# Designing a minibinder for an iron-sulfur cluster biosynthesis protein

The target is an iron-sulfur cluster biosynthesis family protein from Bacillaceae.

Target sequence: MEIVWEEQAIAKLTQLTDGKQGYVKLIYDSEDCGCGDDGVSTLWFISEPEGNEMVVKTNIGDMLVDQDKLIYMDEEMTIAWVEDFNSFRLKNKNGIINPFMHFYNWVK

Starting binder sequence: PYSEKEMLEILEFIVKRYQKKGSLEEIEIKSLEKFAEEQPDEEMREKIREFIKHVLKNKNKLSKEARKRLRKIQKKLNQ

Co-folded model of the target and the binder:
Amino acid sequence: MEIVWEEQAIAKLTQLTDGKQGYVKLIYDSEDCGCGDDGVSTLWFISEPEGNEMVVKTNIGDMLVDQDKLIYMDEEMTIAWVEDFNSFRLKNKNGIINPFMHFYNWVK
Amino acid sequence: PYSEKEMLEILEFIVKRYQKKGSLEEIEIKSLEKFAEEQPDEEMREKIREFIKHVLKNKNKLSKEARKRLRKIQKKLNQ
């Protein structure tokens, strides 16, 4: 399982984390999607791992993923920034997984 | 600009989420506005019109401003 951040998404992540130390975590919330077993992805920036995460390699370093949510993930994914909507977008080789992926900074 | 494939994928995501939650987020309405501005083909216009017609029948989770924006999209798609 690998995640690739596009350059505009890297720049935006750097801006949104504002020089603070933390972990980027990919969250899947199945309650936001009415499409059967599919979850809706969200990005969290957190101070400490919660303890049940899998570490996933990316082109900008390691990310965290909930281990019990892996069934909602593809092996290779891309994170893009879409300037027109001020939003991240999660894609794979087949198309768009989440066109409006939200980012929450929990690091204070 | 969006390809027809991208518009369809995004619209399908919006429809699926609406069927579950019964609401639209600001960014979803903004996407539909953007699609209408790009003058998509008739098949895509019809898909968007049918979705908006469905949403407007169920007003209980829409603000007045959201309804106004959706009606404006309908008007643009009927041009």

All structures and binding effects described here come from computation rather than measurement.

## Helix 1 and its neighbors

What do the binder mutations I10E and I27L do to the starting design, our first baseline?

Result: The variant is predicted to bind worse. In the baseline, I10 rests against the target's I96, P99 and F100, and I27 against its F85 and F100. The variant cannot be placed reliably, plausibly because glutamate brings charge into this oily patch.

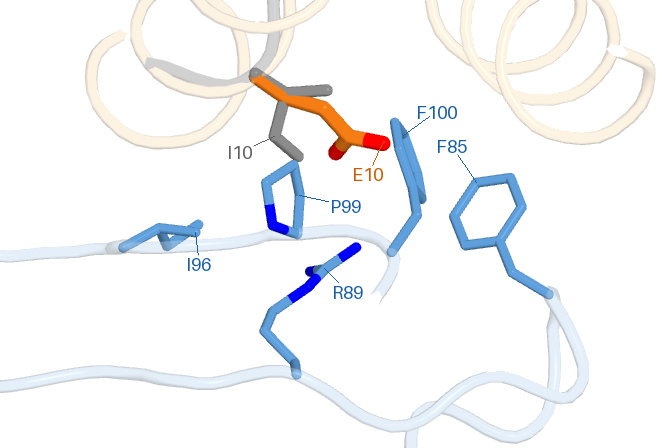
I10E overlaid on the earlier design's pose near target I96, P99 and F100, with the old side chain gray, the new one orange and target residues blue. The close-ups each come from a single predicted structure, whose polar contacts are dashed; a bond that most other predictions lack is treated as absent in the text.

How does E6R fare together with E25R?

Result: Predicted binding is reduced. E6 in helix 1 lies against the target's I96, while E25, in the following loop, grazes its H102. With both charges reversed, the binding arrangement is uncertain, and neither mutation can be singled out.

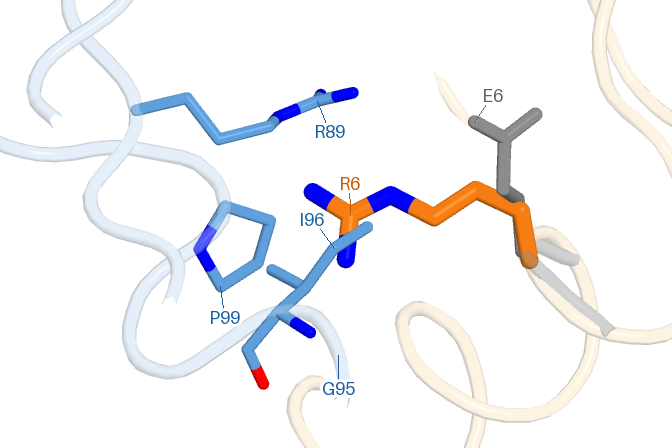
E6R overlaid on the earlier design's pose near target R89 and I96.

What happens with F13Y and K16L, both in helix 1?

Result: This variant ranks lower. The baseline's F13 sits on the target's N98, P99 and F100, and K16 touches its C35. The variant has no dependable pose; tyrosine's hydroxyl may suit that largely nonpolar site poorly.

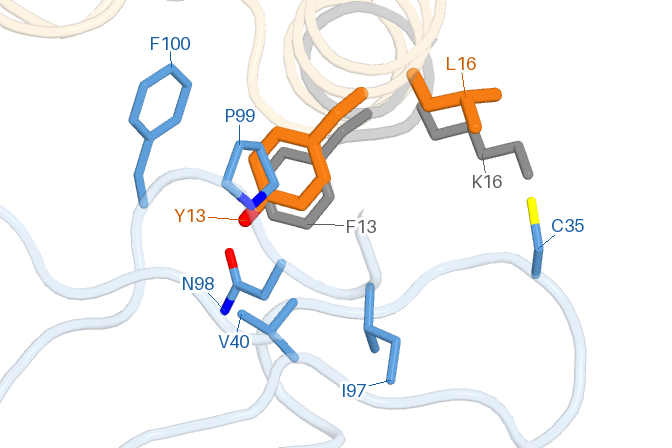
F13Y and K16L with target C35, N98, P99 and F100.

## The binder's N-terminus and the flanks of helix 1

What comes of pairing Y2F, near the N-terminus, with I27V in helix 2?

Result: The variant is predicted to bind far better and becomes the baseline. F2 keeps tyrosine's contact with the target's F85, and V27 still meets its F85 and F100. Shedding a hydroxyl and a methyl group may let the binder settle more closely, though the credit cannot be divided.

Elsewhere, binder E6 gains a salt bridge to target R89, E9 packs against target I96, and K20 reaches target D38. Binder K5 loses its hydrogen bond to the target's N94 backbone, K21 its salt bridge to target D32, and K30 its contact with target F85.

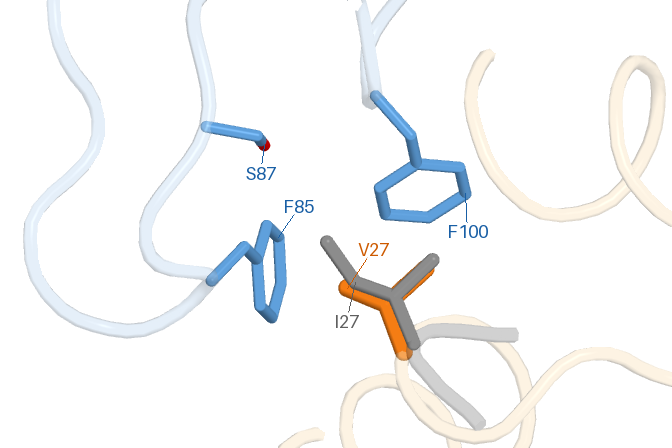
I27V with target F85, S87 and F100.

How do K5D and K20R, toward opposite ends of helix 1, compare?

Result: They reduce predicted binding. K5 only brushes the target's N94, and D5 makes no lasting contact. K20 forms a salt bridge with target D38, whereas R20 merely skims target V40. Losing that ion pair may explain the drop, even though the positive charge remains.

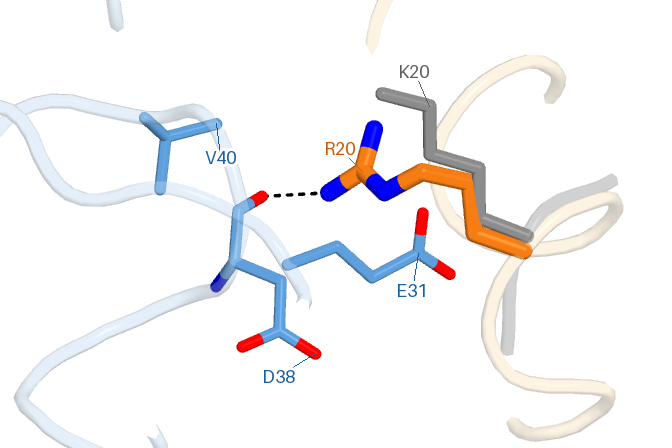
K20R with target E31, D38 and V40.

What is the effect of S31A in helix 2 with K72Q in helix 4?

Result: Predicted binding is improved, and both mutations join the baseline. Like serine, A31 lies against the target's F85 and F100, while position 72 stays off the interface. Alanine is nonpolar and favors helices, so it probably suits these rings better, but K72Q could contribute indirectly.

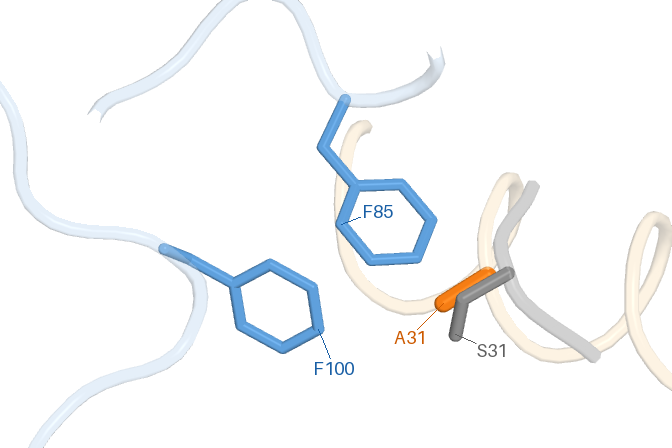
S31A with target F85 and F100.

## Helix 1 and the target's residues 96 to 100

Where does F13W with E25R land?

Result: Predicted binding is essentially unchanged, so the baseline stays. W13 preserves phenylalanine's contacts with the target's V40, N98, P99 and F100 and adds a hydrogen bond to its I97 backbone. R25 only grazes target F100 and H102. Binder F2 picks up target D84, but E9 loses its hydrogen bond to the target's I96 backbone, so gains and losses may cancel.

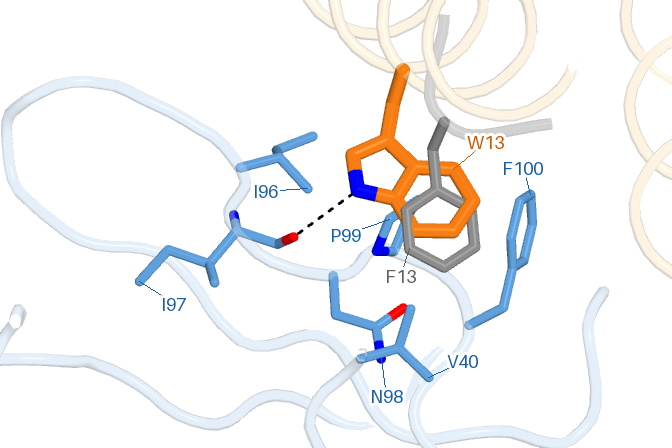
F13W with target V40, I97, N98, P99 and F100.

What if F13Y is combined with K16R?

Result: The variant ranks far lower. Y13 forms a hydrogen bond to the target's N98 and keeps the packing on N98, P99 and F100, but no longer reaches its V40. Neither K16 nor R16 holds a steady contact. Both tyrosine variants rank lower, suggesting that the hydroxyl is unwelcome, although both also alter position 16.

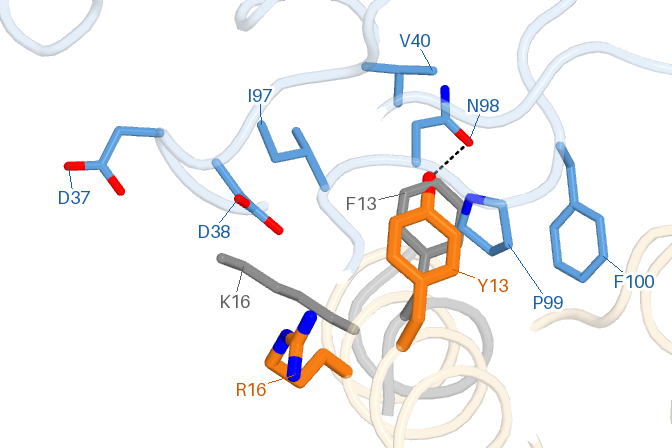
F13Y and K16R with target D38, V40, N98, P99 and F100.

How does the binder respond to E9Y and F13S?

Result: It is predicted to bind much worse. Baseline E9 packs against the target's I96 and hydrogen bonds to its backbone, while F13 covers the neighboring patch. No reliable pose emerges for the variant. Serine is probably too small and polar to replace the ring, and Y9 may disturb the backbone bond.

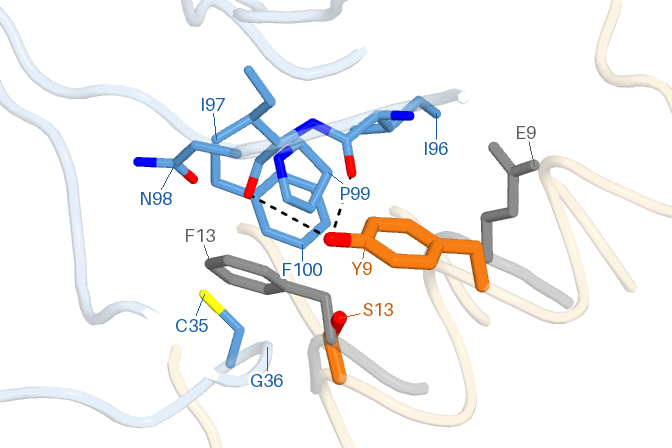
E9Y and F13S with target I96, N98, P99 and F100.

What about I10E alongside K16A?

Result: Predicted binding is sharply reduced, and the variant's placement is uncertain. K16 has no stable target contact to lose, whereas I10 nestles against the target's I96, P99 and F100. Both I10E variants rank lower with different partner mutations, which points to a cost of burying charge here.

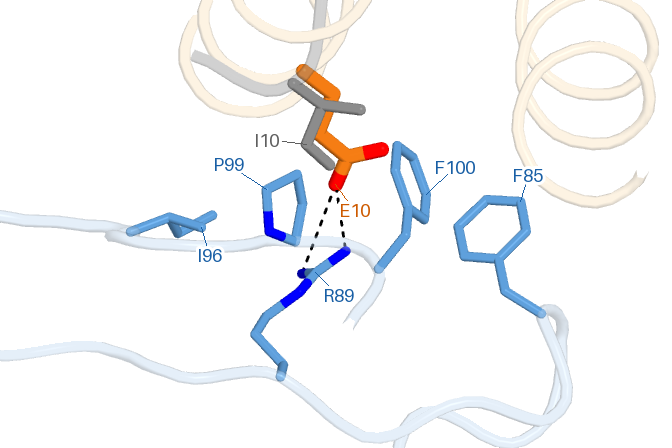
I10E with target F85, R89, I96, P99 and F100.

## Contacts along helices 1 and 2

What follows from K21R in helix 1 and D41S in a loop?

Result: The variant ranks higher and is carried forward as the baseline. K21 has no steady contact, and R21 only brushes the target's E31; position 41 stays clear of the target throughout. Binder R17 newly packs against target V40. Removing a negative charge might help near an acidic target loop, but the contacts leave the gain largely unexplained.

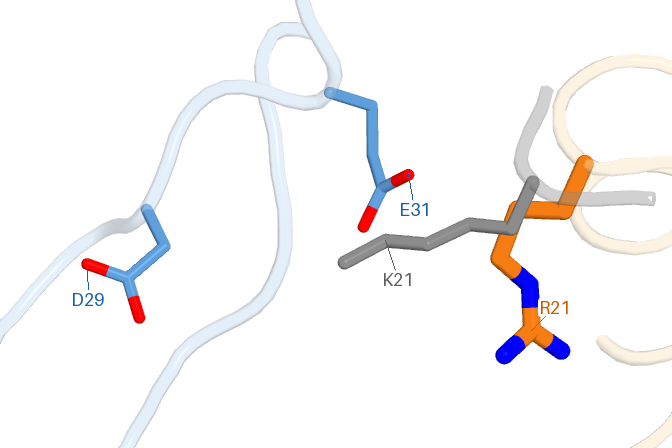
K21R with target D29 and E31.

How do I14Y in helix 1 and K30I in helix 2 perform?

Result: Together they are predicted to bind far worse. I14 leans on the target's F100, and K30 just touches its D84. The variant yields no trustworthy pose. Tyrosine may be too bulky beside F100, though losing a positive charge near D84 could also matter.

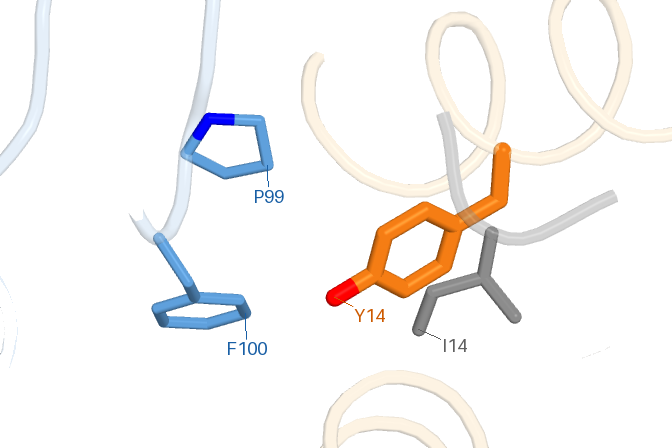
I14Y with target P99 and F100.

What does E9R do when paired with A31S?

Result: Predicted binding is greatly reduced, with no clear arrangement on the target. R9 reverses the charge of the residue that bonds to the target's I96 backbone, and S31 returns a hydroxyl to its F85 and F100 rings. Serine gives a workable pose in earlier baselines, so E9R is the likelier source of so large a drop.

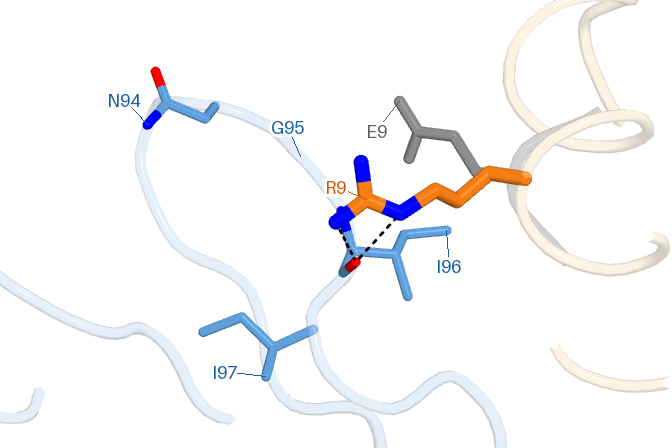
E9R with target N94, G95, I96 and I97.

And E9Q with K34G in helix 2?

Result: This pair ranks lower. Q9 retains the hydrogen bond to the target's I96 backbone but loses the packing against that residue. G34 gives up lysine's packing and salt bridge with target D84, and binder E6 loses its bridge to target R89. These lost ion pairs, along with glycine's tendency to loosen helices, could account for the decline.

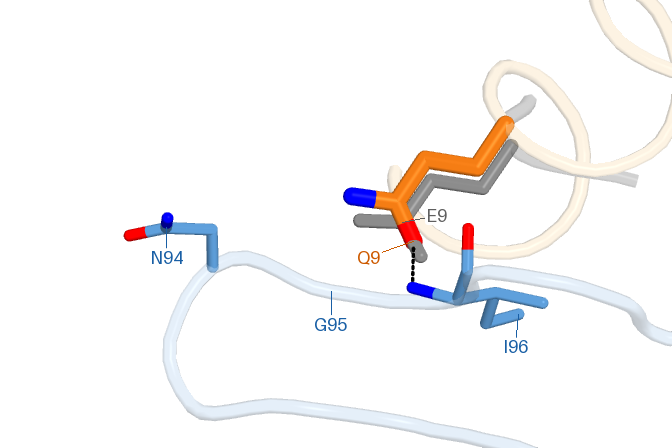
E9Q with target N94, G95 and I96.

What is the outcome of V27K with R67Q in helix 4?

Result: The variant is predicted to bind much worse. K27 leaves the target's F85, packs against its F100 and H102, and hydrogen bonds to its S87 and N86 backbone. Binder I10 gains contact with target F85, while E25 loses a hydrogen bond to target H102. Position 67 has no steady contact either way. The new polar bonds apparently cannot make up for replacing a compact nonpolar group.

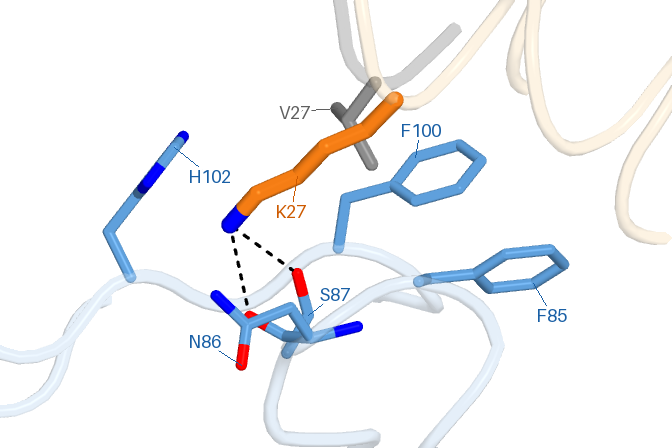
V27K with target F85, N86, S87, F100 and H102.

How do F13L and V27W work out?

Result: They rank far lower, and the pose is unresolved. Leucine removes the flat ring that spans the target's V40, N98, P99 and F100. Tryptophan puts a large ring where valine fits against target F85 and F100. Both keep hydrophobic character, so shape is the likely problem.

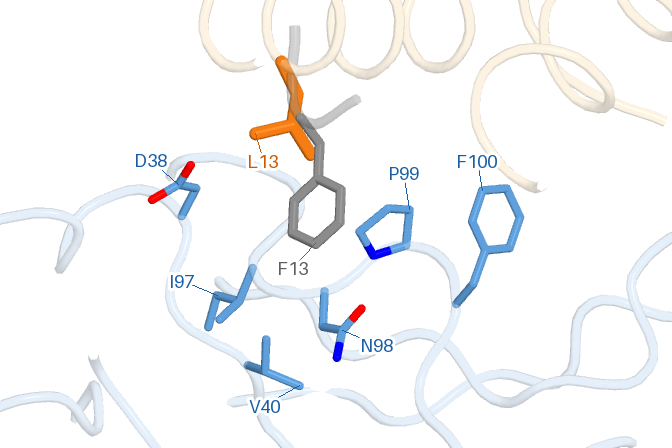
F13L with target V40, N98, P99 and F100.

What changes with K16Q and A31I?

Result: Predicted binding is strongly reduced. Position 16 still lacks a steady contact, and I31 touches the target's F85 and F100 as alanine does. However, binder I10 loses target F100, E9 stops packing on target I96, and E6 trades its salt bridge to target R89 for contact with I96. Binder R17 gains target F100. This reshuffling suggests that the larger side chain wedges the binder out of position.

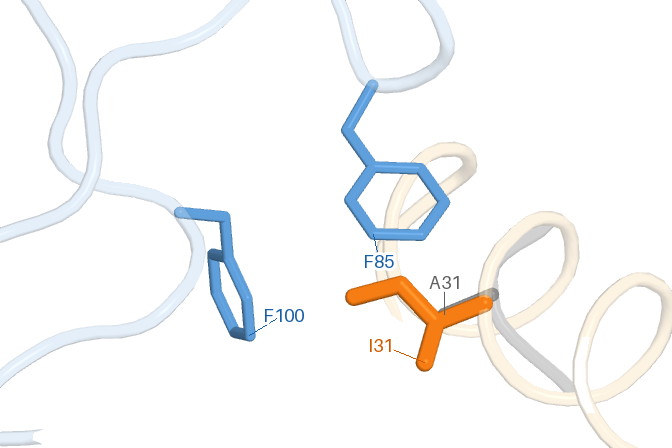
A31I with target F85 and F100.

What do I14V in helix 1 and F35H in helix 2 bring?

Result: The variant is predicted to bind worse. V14 still reaches the target's F100, but H35 loses the contact that phenylalanine makes with target F85. That missing aromatic packing is the clearest explanation, though the shorter valine may contribute.

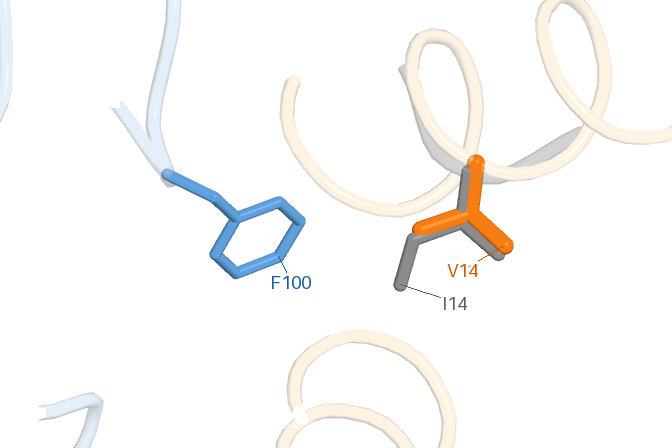
I14V with target F100.

## What this target wants from a binder

The best design carries Y2F, K21R, I27V, S31A, D41S and K72Q. It is predicted to bind far better than the starting design, with a confidently modelled interface.

Final binder sequence: PFSEKEMLEILEFIVKRYQKRGSLEEVEIKALEKFAEEQPSEEMREKIREFIKHVLKNKNKLSKEARKRLRQIQKKLNQ

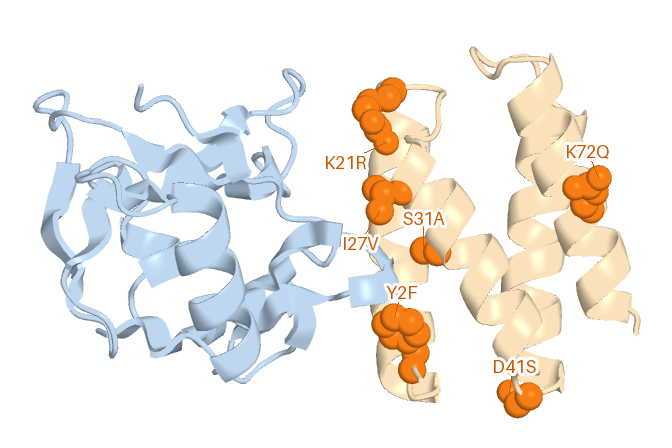
The final complex, with the target pale blue, the binder pale orange and side chains that differ from the start shown as orange spheres.

The predictions favor closely fitted nonpolar side chains over the target's F85, I96, P99 and F100. In binder helix 1, that means isoleucine at 10 and 14 and phenylalanine at 13, where tryptophan appears tolerated. In helix 2, it means compact V27 and A31 against target F85 and F100, with binder F2 and F35 also meeting F85.

Around this core, the favored design pairs binder E6 with target R89, K34 with target D84, and R17 with target E31. Binder E9 hydrogen bonds to the target's I96 backbone, and E25 to target H102.

The predictions argue against charge at binder positions 10 and 27, bulk at 14, 27 and 31, and tyrosine, serine or leucine at 13. They also discourage giving up E9, K34 or F35, and an extra hydrogen bond does not appear to repay lost packing. Because every variant carries paired mutations, these preferences for individual positions remain inferences.